Side-chain changes in an antibody Fv against ribosomal protein bL33

The target is the bacterial large ribosomal subunit protein bL33.

Target sequence (residues cited without a prefix): MAVSPREKIMLQSTGKTKAGKPTGTFYTTYKNKRNTTDKLNIKKFDPRAWNSETSKCGMHVLFKEKKIPK

Starting Fv (heavy chain H: and light chain L:, each numbered sequentially): VH: EVQLVQSGAEVKKPGSSVKVSCKASGGSFRNSDFSWVRQAPGQGLEWMGAIMVIYDATNYAQKFQGRVTITADESTSTAYMELSSLRSEDTAVYYCARELLMEDTGDYWGQGTLVTVSS VL: NFMLTQPHSVSESPGKTVTISCTRSSGSIGETSVQWYQQRPGSAPTTVIYEDSERPSGVPDRFSGSIDSSSNSASLTISGLKTEDEADYYCQSKDLSMLVDVFGGGTKLTVL

Folding the sequences together gives this model.
């Protein structure tokens, strides 16, 4: 019986630092390729992301799916 | 006050492994990124890898893939770097560096750990 | 997958101004934040500039950082040069495609 293939993927923050640069925050997770071919986009906490409303680092931002670099 | 205190110097034989510790005080350990950077005698700084503690997210320089493992222990506020299959060219001072996430302070550096690889 | 190129050495007299360059080989220097580290002989590095131009607490304002998009470089400028500024200086930036940090080769500053 075949196991459903799962691909290890990276979710990379769209958050920006106070200087307006990408934070580079990421994490890894698994995605079942049989269930979806669309790239994942999820909201998640980025502790580096500048929140201009609070004048503090840390806010929820969109994270986008990327392939893990070789 | 933010401080990073690393484990003491080590002398290792080729083919063995070394595990260097970096004990952090001050700030939130969980909200931290720890990098490991080495410096061979008379040479520049070479980034080895990093861990973002909150997500257990690790990245390694391609040169060290398969030989380096970076971990963090929240219960002891300590980051670790383990380098295996040691060679003489791995002789270097190994530094940990810490970014306090959610803070606007820049990086903090440990004092360095000399690892000497010789027969 | 880019390199950061710094001059091997620079020298200047006390009281003068020195600028250390850091040129990115591919992609834009402005893509990610640039840090600068000072390493005195026998000591660990310390941060003198982060996020292109910010100074940590305790770093004198005679240290400044800047970005020049046209030459694809970052610069560390030290004015009012003091003998205690004699050190090695490294720039650092992040490669977002590989999520790795890249260091420049370092610059030895001599204060004569």
């Amino acid at each position: 019986m075949a196991v459903s293939p799962r691909e290890k993927i990276m979710l990379q923050s769209t958050g920006k630092t106070k200087a307006g640069k990408p934070t580079g925050t990421f994490y890894t997770t698994y995605k079942n390729k049989r269930n979806t071919t669309d790239k994942l986009n999820i909201k998640k906490f980025d502790p580096r992301a500048w929140n201009s409303e609070t004048s503090k680092c840390g806010m929820h931002v969109l994270f986008k799916e990327k392939k893990i670099p070789k | 006050e933010v401080q990073l205190v690393q484990s003491g110097a080590e002398v290792k034989k080729p083919g063995s492994s070394v595990k260097v510790s970096c004990k952090a005080s001050g700030g939130s350990f969980r909200n931290s990124d720890f990098s490991w950077v080495r410096q061979a005698p008379g040479q520049g700084l070479e980034w080895m890898g990093a861990i973002m503690v909150i997500y257990d997210a690790t990245n390694y320089a391609q040169k060290f893939q398969g030989r380096v493992t970076i971990t963090a222990d929240e219960s002891t506020s300590t980051a670790y770097m383990e380098l295996s299959s040691l060679r003489s060219e791995d002789t270097a001072v190994y530094y940990c560096a810490r970014e306090l996430l959610m803070e606007d302070t820049g990086d903090y550096w440990g004092q360095g750990t000399l690892v000497t690889v010789s027969s | 997958n880019f390199m950061l190129t710094q001059p091997h050495s620079v020298s200047e007299s006390p009281g003068k101004t020195v600028t250390i360059s850091c040129t990115r080989s591919s992609g834009s220097i402005g893509e990610t934040s640039v840090q600068w580290y000072q390493q005195r002989p026998g000591s660990a590095p310390t941060t003198v500039i982060y996020e292109d131009s910010e100074r940590p607490s305790g770093v004198p304002d005679r240290f400044s950082g800047s970005i020049d998009s046209s030459s694809n470089s970052a610069s560390l400028t030290i004015s009012g040069l003091k003998t205690e500024d004699e050190a090695d200086y490294y720039c650092q930036s992040k490669d977002l495609s590989m999520l790795v940090d890249v260091f420049g080769g370092g610059t030895k500053l001599t204060v004569l």

All structures and effects described here are computational predictions, and none has been confirmed by experiment.

1. The first mutant changes L:lysine 94 to leucine in CDR-L3, where the lysine only grazes Gly24 of the target. It is a poorer predicted binder than the starting design, which remains the incumbent, the best design so far. No reliable pose emerges for the mutant. So faint a contact does not explain the loss, although the lysine may help to shape its own loop.

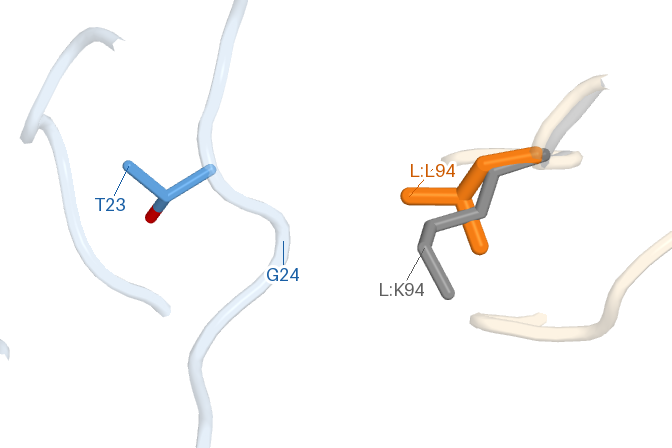
The change of L:lysine 94 (gray) to leucine (orange) is shown near target Thr23 and Gly24 (blue), with the mutant laid onto the incumbent's pose. Each close-up shows one of several predicted models, with close polar atoms joined by dashes; only those that persist from model to model count as bonds in the text.

2. Two changes are made together, L:glutamate 51 to serine in CDR-L2 and L:leucine 99 to isoleucine in CDR-L3. The glutamate brushes Thr17 and Ala19, while the leucine rests against Met10 and Phe26. The pair is predicted to be tolerated, with no clear gain, and is not carried forward. L:Ser51 has no consistent partner on the target, and L:Ile99 keeps both of leucine's. The patch formed by Met10 and Phe26 appears to accept either isomer, as their similar size and hydrophobicity would suggest.

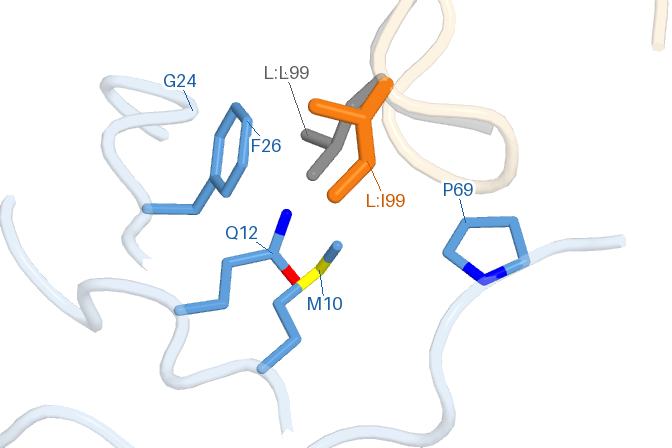
The change of L:leucine 99 to isoleucine is shown with target Met10, Gln12, Gly24, Phe26 and Pro69.

3. This mutant changes H:tyrosine 55 to arginine in CDR-H2. The tyrosine lies against Tyr27 and Lys44 and forms a hydrogen bond to the backbone of Phe45. Predicted affinity is lower, and the tyrosine stays. The mutant cannot be placed on the target with confidence. Arginine can donate hydrogen bonds, but it lacks the aromatic ring and would bring a positive charge close to Lys44, either of which could account for the loss.

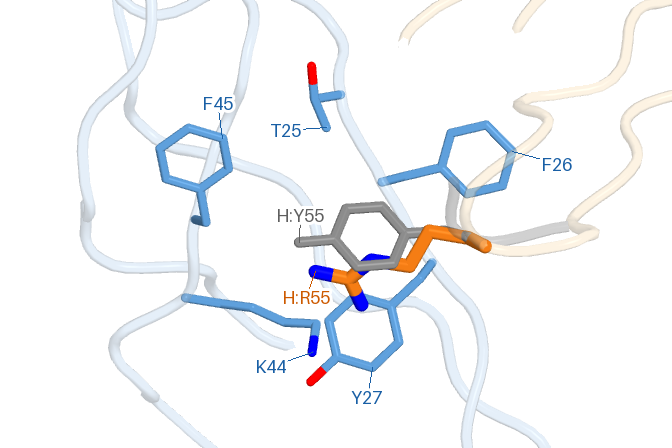
The change of H:tyrosine 55 to arginine is laid onto the incumbent's pose beside target Tyr27, Lys44 and Phe45.

4. In CDR-H3, the change is H:methionine 102 to serine. The methionine packs against Phe45 and Pro47, and its backbone forms a hydrogen bond with that of Pro47. The change is predicted to impair binding and is set aside. The modelled complex is too uncertain to supply new contacts. Serine could in principle keep the backbone bond, so the likelier cost is the loss of a long nonpolar side chain over two hydrophobic rings.

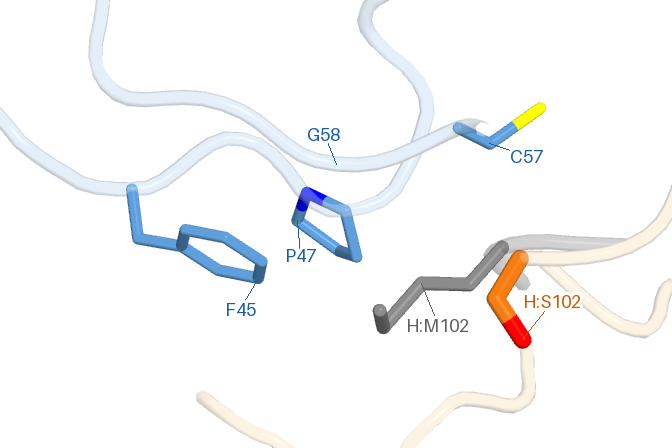
The change of H:methionine 102 to serine is shown with target Phe45, Pro47, Cys57 and Gly58.

5. The next mutant changes L:leucine 96 to phenylalanine in CDR-L3, where the leucine contacts only Pro22. It is a better predicted binder and becomes the incumbent. L:Phe96 retains Pro22 and extends over Thr23 and Gly24. Aromatic rings pack well against proline and against the backbone left accessible by glycine, so the gain probably comes from broader coverage of this target loop.

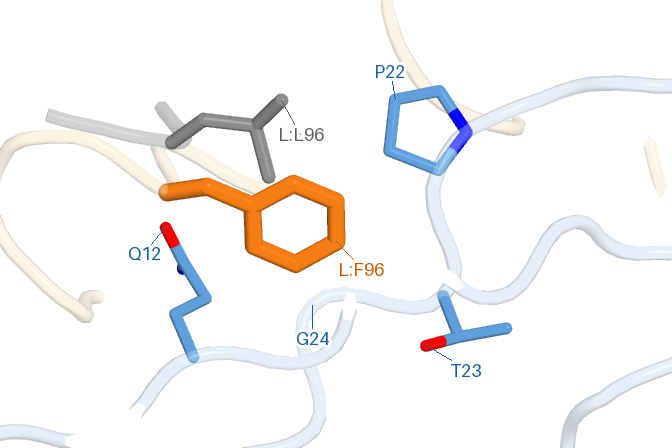
The change of L:leucine 96 to phenylalanine is shown with target Gln12, Pro22, Thr23 and Gly24.

6. This mutant combines H:aspartate 33 to glutamine in CDR-H1 with L:glutamate 31 to aspartate in CDR-L1. H:Asp33 forms a salt bridge with Arg48, and L:Glu31 lightly touches Lys21 and Pro22. Predicted affinity is higher, and both changes pass into the incumbent. H:Gln33 now forms a hydrogen bond to Arg48, while L:Asp31 makes the same marginal contacts as its predecessor. Arg48 already pairs with H:Glu99, so a neutral partner may serve it as well as a second acid, at a smaller cost in shedding water. Neither change is tested alone, however, so neither can be given the credit.

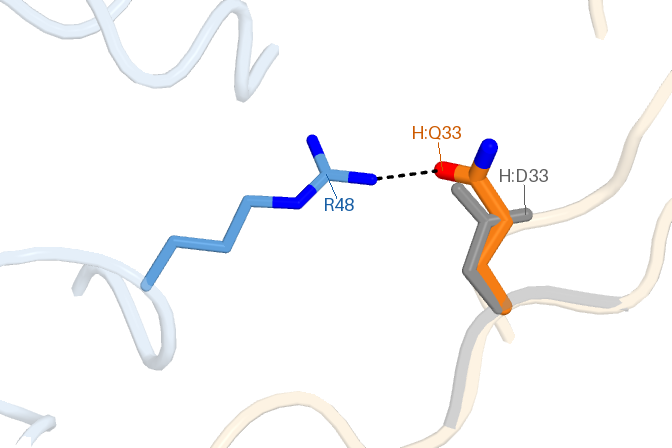
The change of H:aspartate 33 to glutamine is shown with target Arg48.

7. The change here is L:leucine 99 to threonine. In the incumbent, this leucine sits against Met10, Phe26 and Pro69. The mutant is expected to be a much weaker binder, and leucine is retained. No dependable pose is obtained. Isoleucine shares threonine's branching near the backbone and is accepted in mutant 2, so the likely faults are threonine's smaller size and the hydroxyl it brings to a hydrophobic patch.

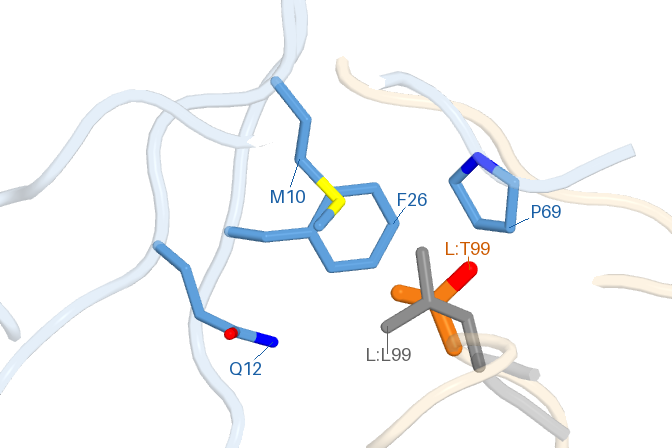
The change of L:leucine 99 to threonine is shown with target Met10, Gln12, Phe26 and Pro69.

8. Two light-chain changes are paired, L:glutamate 51 to histidine and L:phenylalanine 96 to glutamine. The glutamate just reaches Thr17, while the phenylalanine covers Pro22, Thr23 and Gly24. Together they are predicted to be severely damaging, and the incumbent stands. The Fv shifts on the target, with L:His51 against Tyr30 and L:Gln96 in a backbone hydrogen bond with Lys44. L:Leu99 loses Pro69, and L:Lys94 moves away from the like charge of Arg48, a relief that evidently does not compensate. Removing the aromatic ring may release the Pro22 loop, but the histidine could also drive the rearrangement.

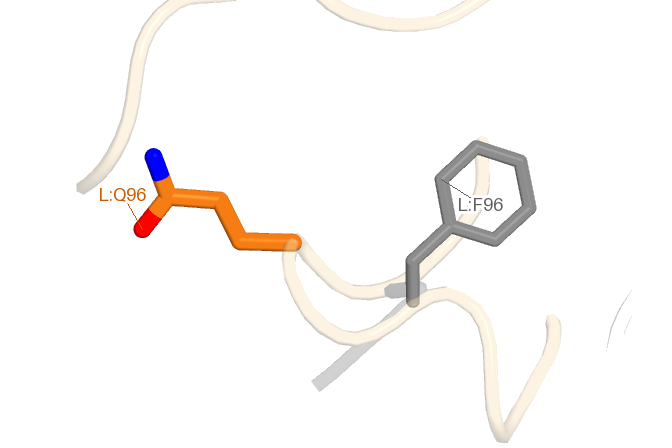
The change of L:phenylalanine 96 to glutamine is shown with the incumbent laid onto the mutant's pose and no target residue near enough to draw.

9. This mutant changes H:glutamine 33 to glutamate and H:methionine 102 to isoleucine. The glutamine is hydrogen-bonded to Arg48, and the methionine lies over Phe45 and Pro47. Predicted affinity is far lower, so neither change is kept. The mutant's position on the target is unresolved. Branched isoleucine may fit poorly where flexible methionine lies, and glutamate restores a second acid near Arg48. Both readings agree with mutants 4 and 6, but their shares cannot be separated.

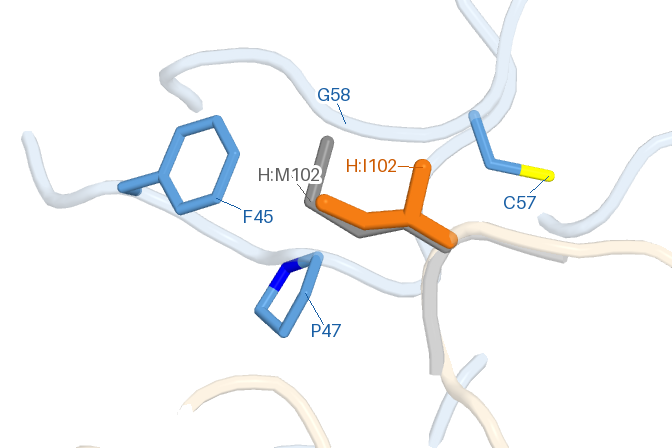
The change of H:methionine 102 to isoleucine is shown with target Phe45, Pro47, Cys57 and Gly58.

10. The changes are H:isoleucine 54 to leucine in CDR-H2 and L:serine 33 to histidine in CDR-L1. The original residues make only glancing contact, with Phe45 and Lys21 respectively. The result is a far poorer predicted binder, leaving the incumbent in place. There is no trustworthy pose, and the old contacts are too slight to explain so large an effect. Histidine may crowd the region around Lys21, or leucine may disturb the neighbouring H:Tyr55.

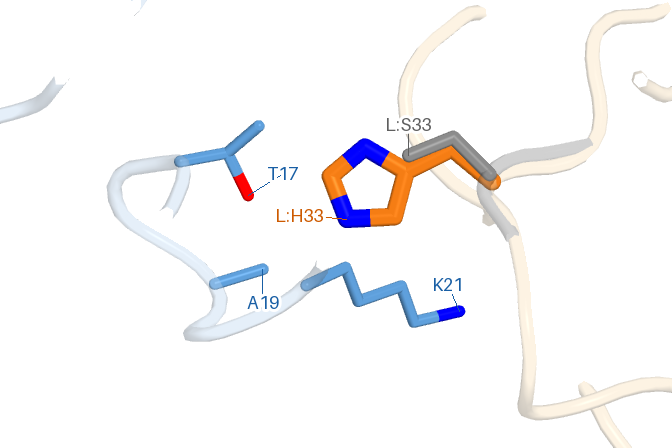
The change of L:serine 33 to histidine is laid onto the incumbent's pose beside target Thr17, Ala19 and Lys21.

11. This mutant pairs L:threonine 32 to serine in CDR-L1 with L:serine 97 to valine in CDR-L3. The threonine makes a backbone hydrogen bond to Lys21, and L:Ser97 skims Pro69. Predicted affinity is essentially unchanged, and the incumbent is retained. L:Ser32 preserves the bond, while L:Val97 remains at the fringe of Pro69. A bond made through the backbone plausibly survives a modest trimming of the side chain.

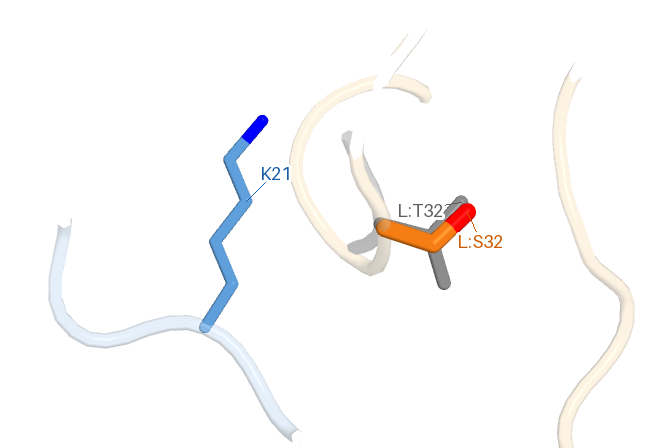
The change of L:threonine 32 to serine is shown with target Lys21.

12. Here H:leucine 101 to isoleucine in CDR-H3 accompanies L:threonine 32 to glutamine. The leucine packs against Pro47 and Arg48, and the threonine has its backbone bond to Lys21. The combination is predicted to impair binding greatly and is dropped. No convincing arrangement of the complex is found. Moving the branch point at H:101 may spoil a close fit, or the longer glutamine may displace CDR-L1 where serine does not. Either or both could be responsible.

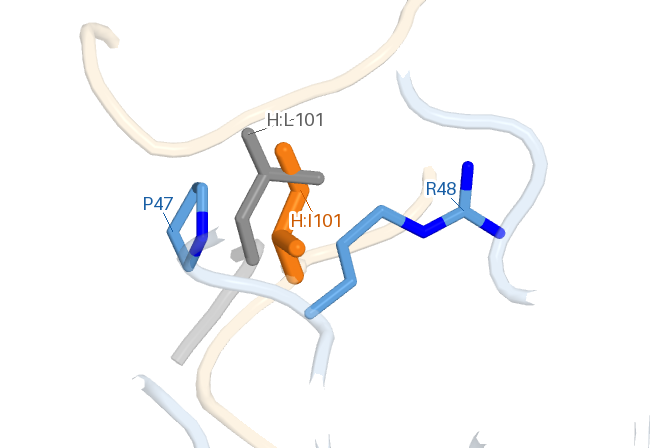
The change of H:leucine 101 to isoleucine is shown with target Pro47 and Arg48.

13. In CDR-H2, the change is H:asparagine 59 to histidine, at a position that rests against Phe26. It is predicted to be advantageous and joins the incumbent. H:His59 has the same single partner, so the contacts alone do not explain the gain. An imidazole ring may simply meet the phenyl ring more favourably than a small amide does.

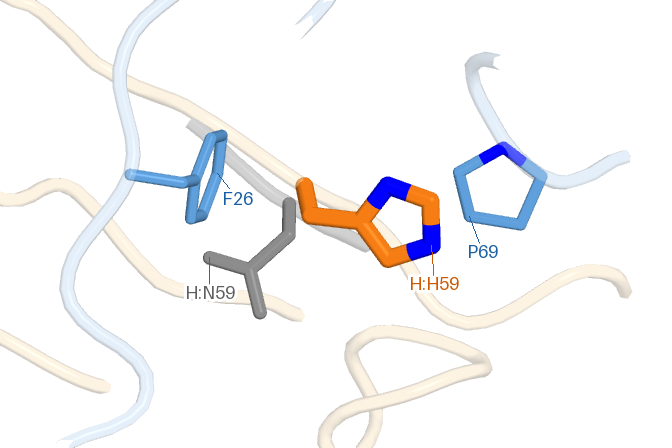
The change of H:asparagine 59 to histidine is shown with target Phe26 and Pro69.

14. This mutant changes L:leucine 99 to glutamine, replacing the side chain that contacts Met10, Phe26 and Pro69. It is expected to be a weaker binder and is not adopted. L:Gln99 keeps Met10 and Phe26 and adds a hydrogen bond to the backbone of Gly24, but it loses Pro69. Elsewhere, H:Ala57 gains contact with Tyr27. These additions apparently fail to repay the cost of placing an amide on a nonpolar patch, consistent with the results for isoleucine and threonine.

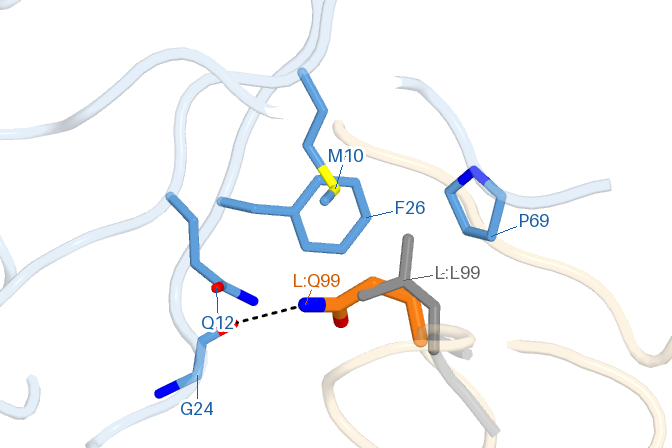
The change of L:leucine 99 to glutamine is shown with target Met10, Gln12, Gly24, Phe26 and Pro69.

15. The next change is H:aspartate 104 to leucine in CDR-H3, where the aspartate has no persistent contact with the target. It is predicted to improve binding, and the mutant becomes the incumbent. H:Leu104 packs against Lys18 and Cys57. In addition, H:Met102 now reaches Cys57 and L:Phe96 reaches Arg48. Leucine probably suits the cysteine and the aliphatic stem of the lysine, enlarging the nonpolar interface and helping other residues to settle closer.

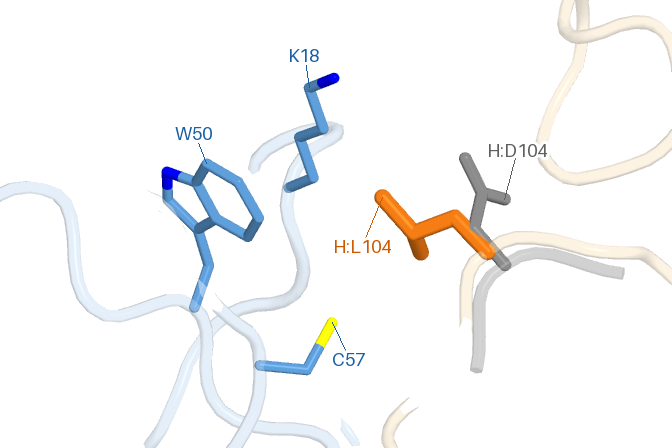
The change of H:aspartate 104 to leucine is shown with target Lys18, Trp50 and Cys57.

16. This mutant combines H:alanine 57 to tryptophan in CDR-H2 with H:leucine 101 to valine. The alanine contacts Phe26, and the leucine lies against Pro47 and Arg48. Predicted affinity is much lower, and the incumbent holds. H:Trp57 spreads over Thr25, Phe26 and Tyr27, and H:Val101 keeps both of leucine's partners, yet H:Met52 loses Thr25 and L:Phe96 loses Arg48. The bulky indole may wedge the surfaces apart, or the shorter valine may pack less snugly. As in mutant 12, the effect of H:101 is not isolated.

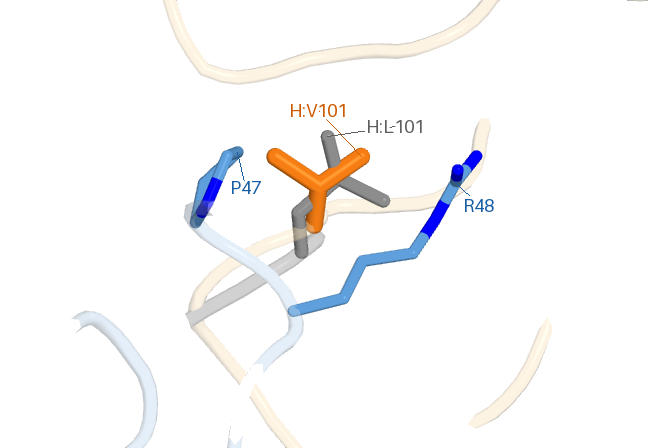
The change of H:leucine 101 to valine is shown with target Pro47 and Arg48.

The best design overall is mutant 15, which carries H:Gln33, H:His59, H:Leu104, L:Asp31 and L:Phe96. It is a far better predicted binder than the starting Fv, and its interface is modelled with confidence.

Final sequence: VH: EVQLVQSGAEVKKPGSSVKVSCKASGGSFRNSQFSWVRQAPGQGLEWMGAIMVIYDATHYAQKFQGRVTITADESTSTAYMELSSLRSEDTAVYYCARELLMELTGDYWGQGTLVTVSS VL: NFMLTQPHSVSESPGKTVTISCTRSSGSIGDTSVQWYQQRPGSAPTTVIYEDSERPSGVPDRFSGSIDSSSNSASLTISGLKTEDEADYYCQSKDFSMLVDVFGGGTKLTVL

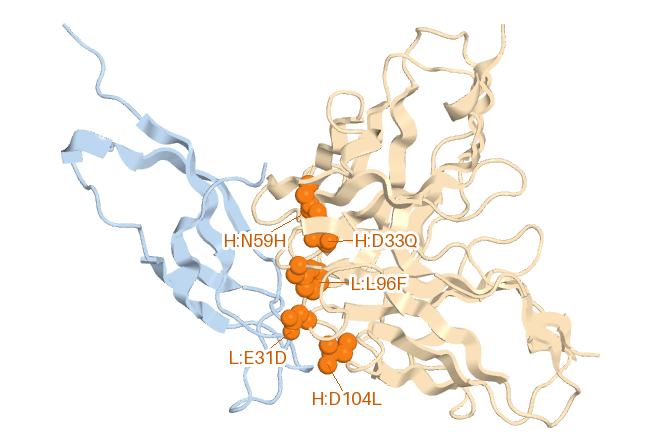
The whole final complex is shown with the target in pale blue, the Fv in pale orange and the side chains that differ from the start as orange spheres.

Against bL33, the predictions favour well-fitted nonpolar packing supported by a few polar anchors. In the light chain, they favour an aromatic ring at L:96 over Pro22 to Gly24, and leucine or a similar aliphatic residue at L:99 against Met10 and Phe26. In the heavy chain, they favour tyrosine at H:55, which combines packing on Thr25, Tyr27 and Lys44 with a hydrogen bond to the Phe45 backbone, while H:Met52 and H:Ala57 cover Thr25 and Phe26. Histidine is preferred to asparagine at H:59, although its contact with Phe26 is not evident in the final model. In CDR-H3, the hydrophobic trio of H:Leu101, H:Met102 and H:Leu104 spans Arg48, Pro47, Phe45, Cys57 and Lys18. The polar anchors centre on two basic target residues: Arg48 pairs with H:Glu99 and the neutral H:Gln33, and Lys21 forms a salt bridge with L:Asp52 and a backbone hydrogen bond with L:Thr32.

The predictions disfavour polar side chains at L:99, serine at H:102, arginine at H:55 and leucine at L:94. Evidence from paired changes, which is less certain, also argues against isoleucine or valine at H:101, isoleucine at H:102, removal of the ring at L:96, and added bulk at H:57, L:32 or L:33. New contacts do not by themselves raise predicted affinity, and they appear to help most when the side chain matches the local chemistry and leaves the surrounding packing intact.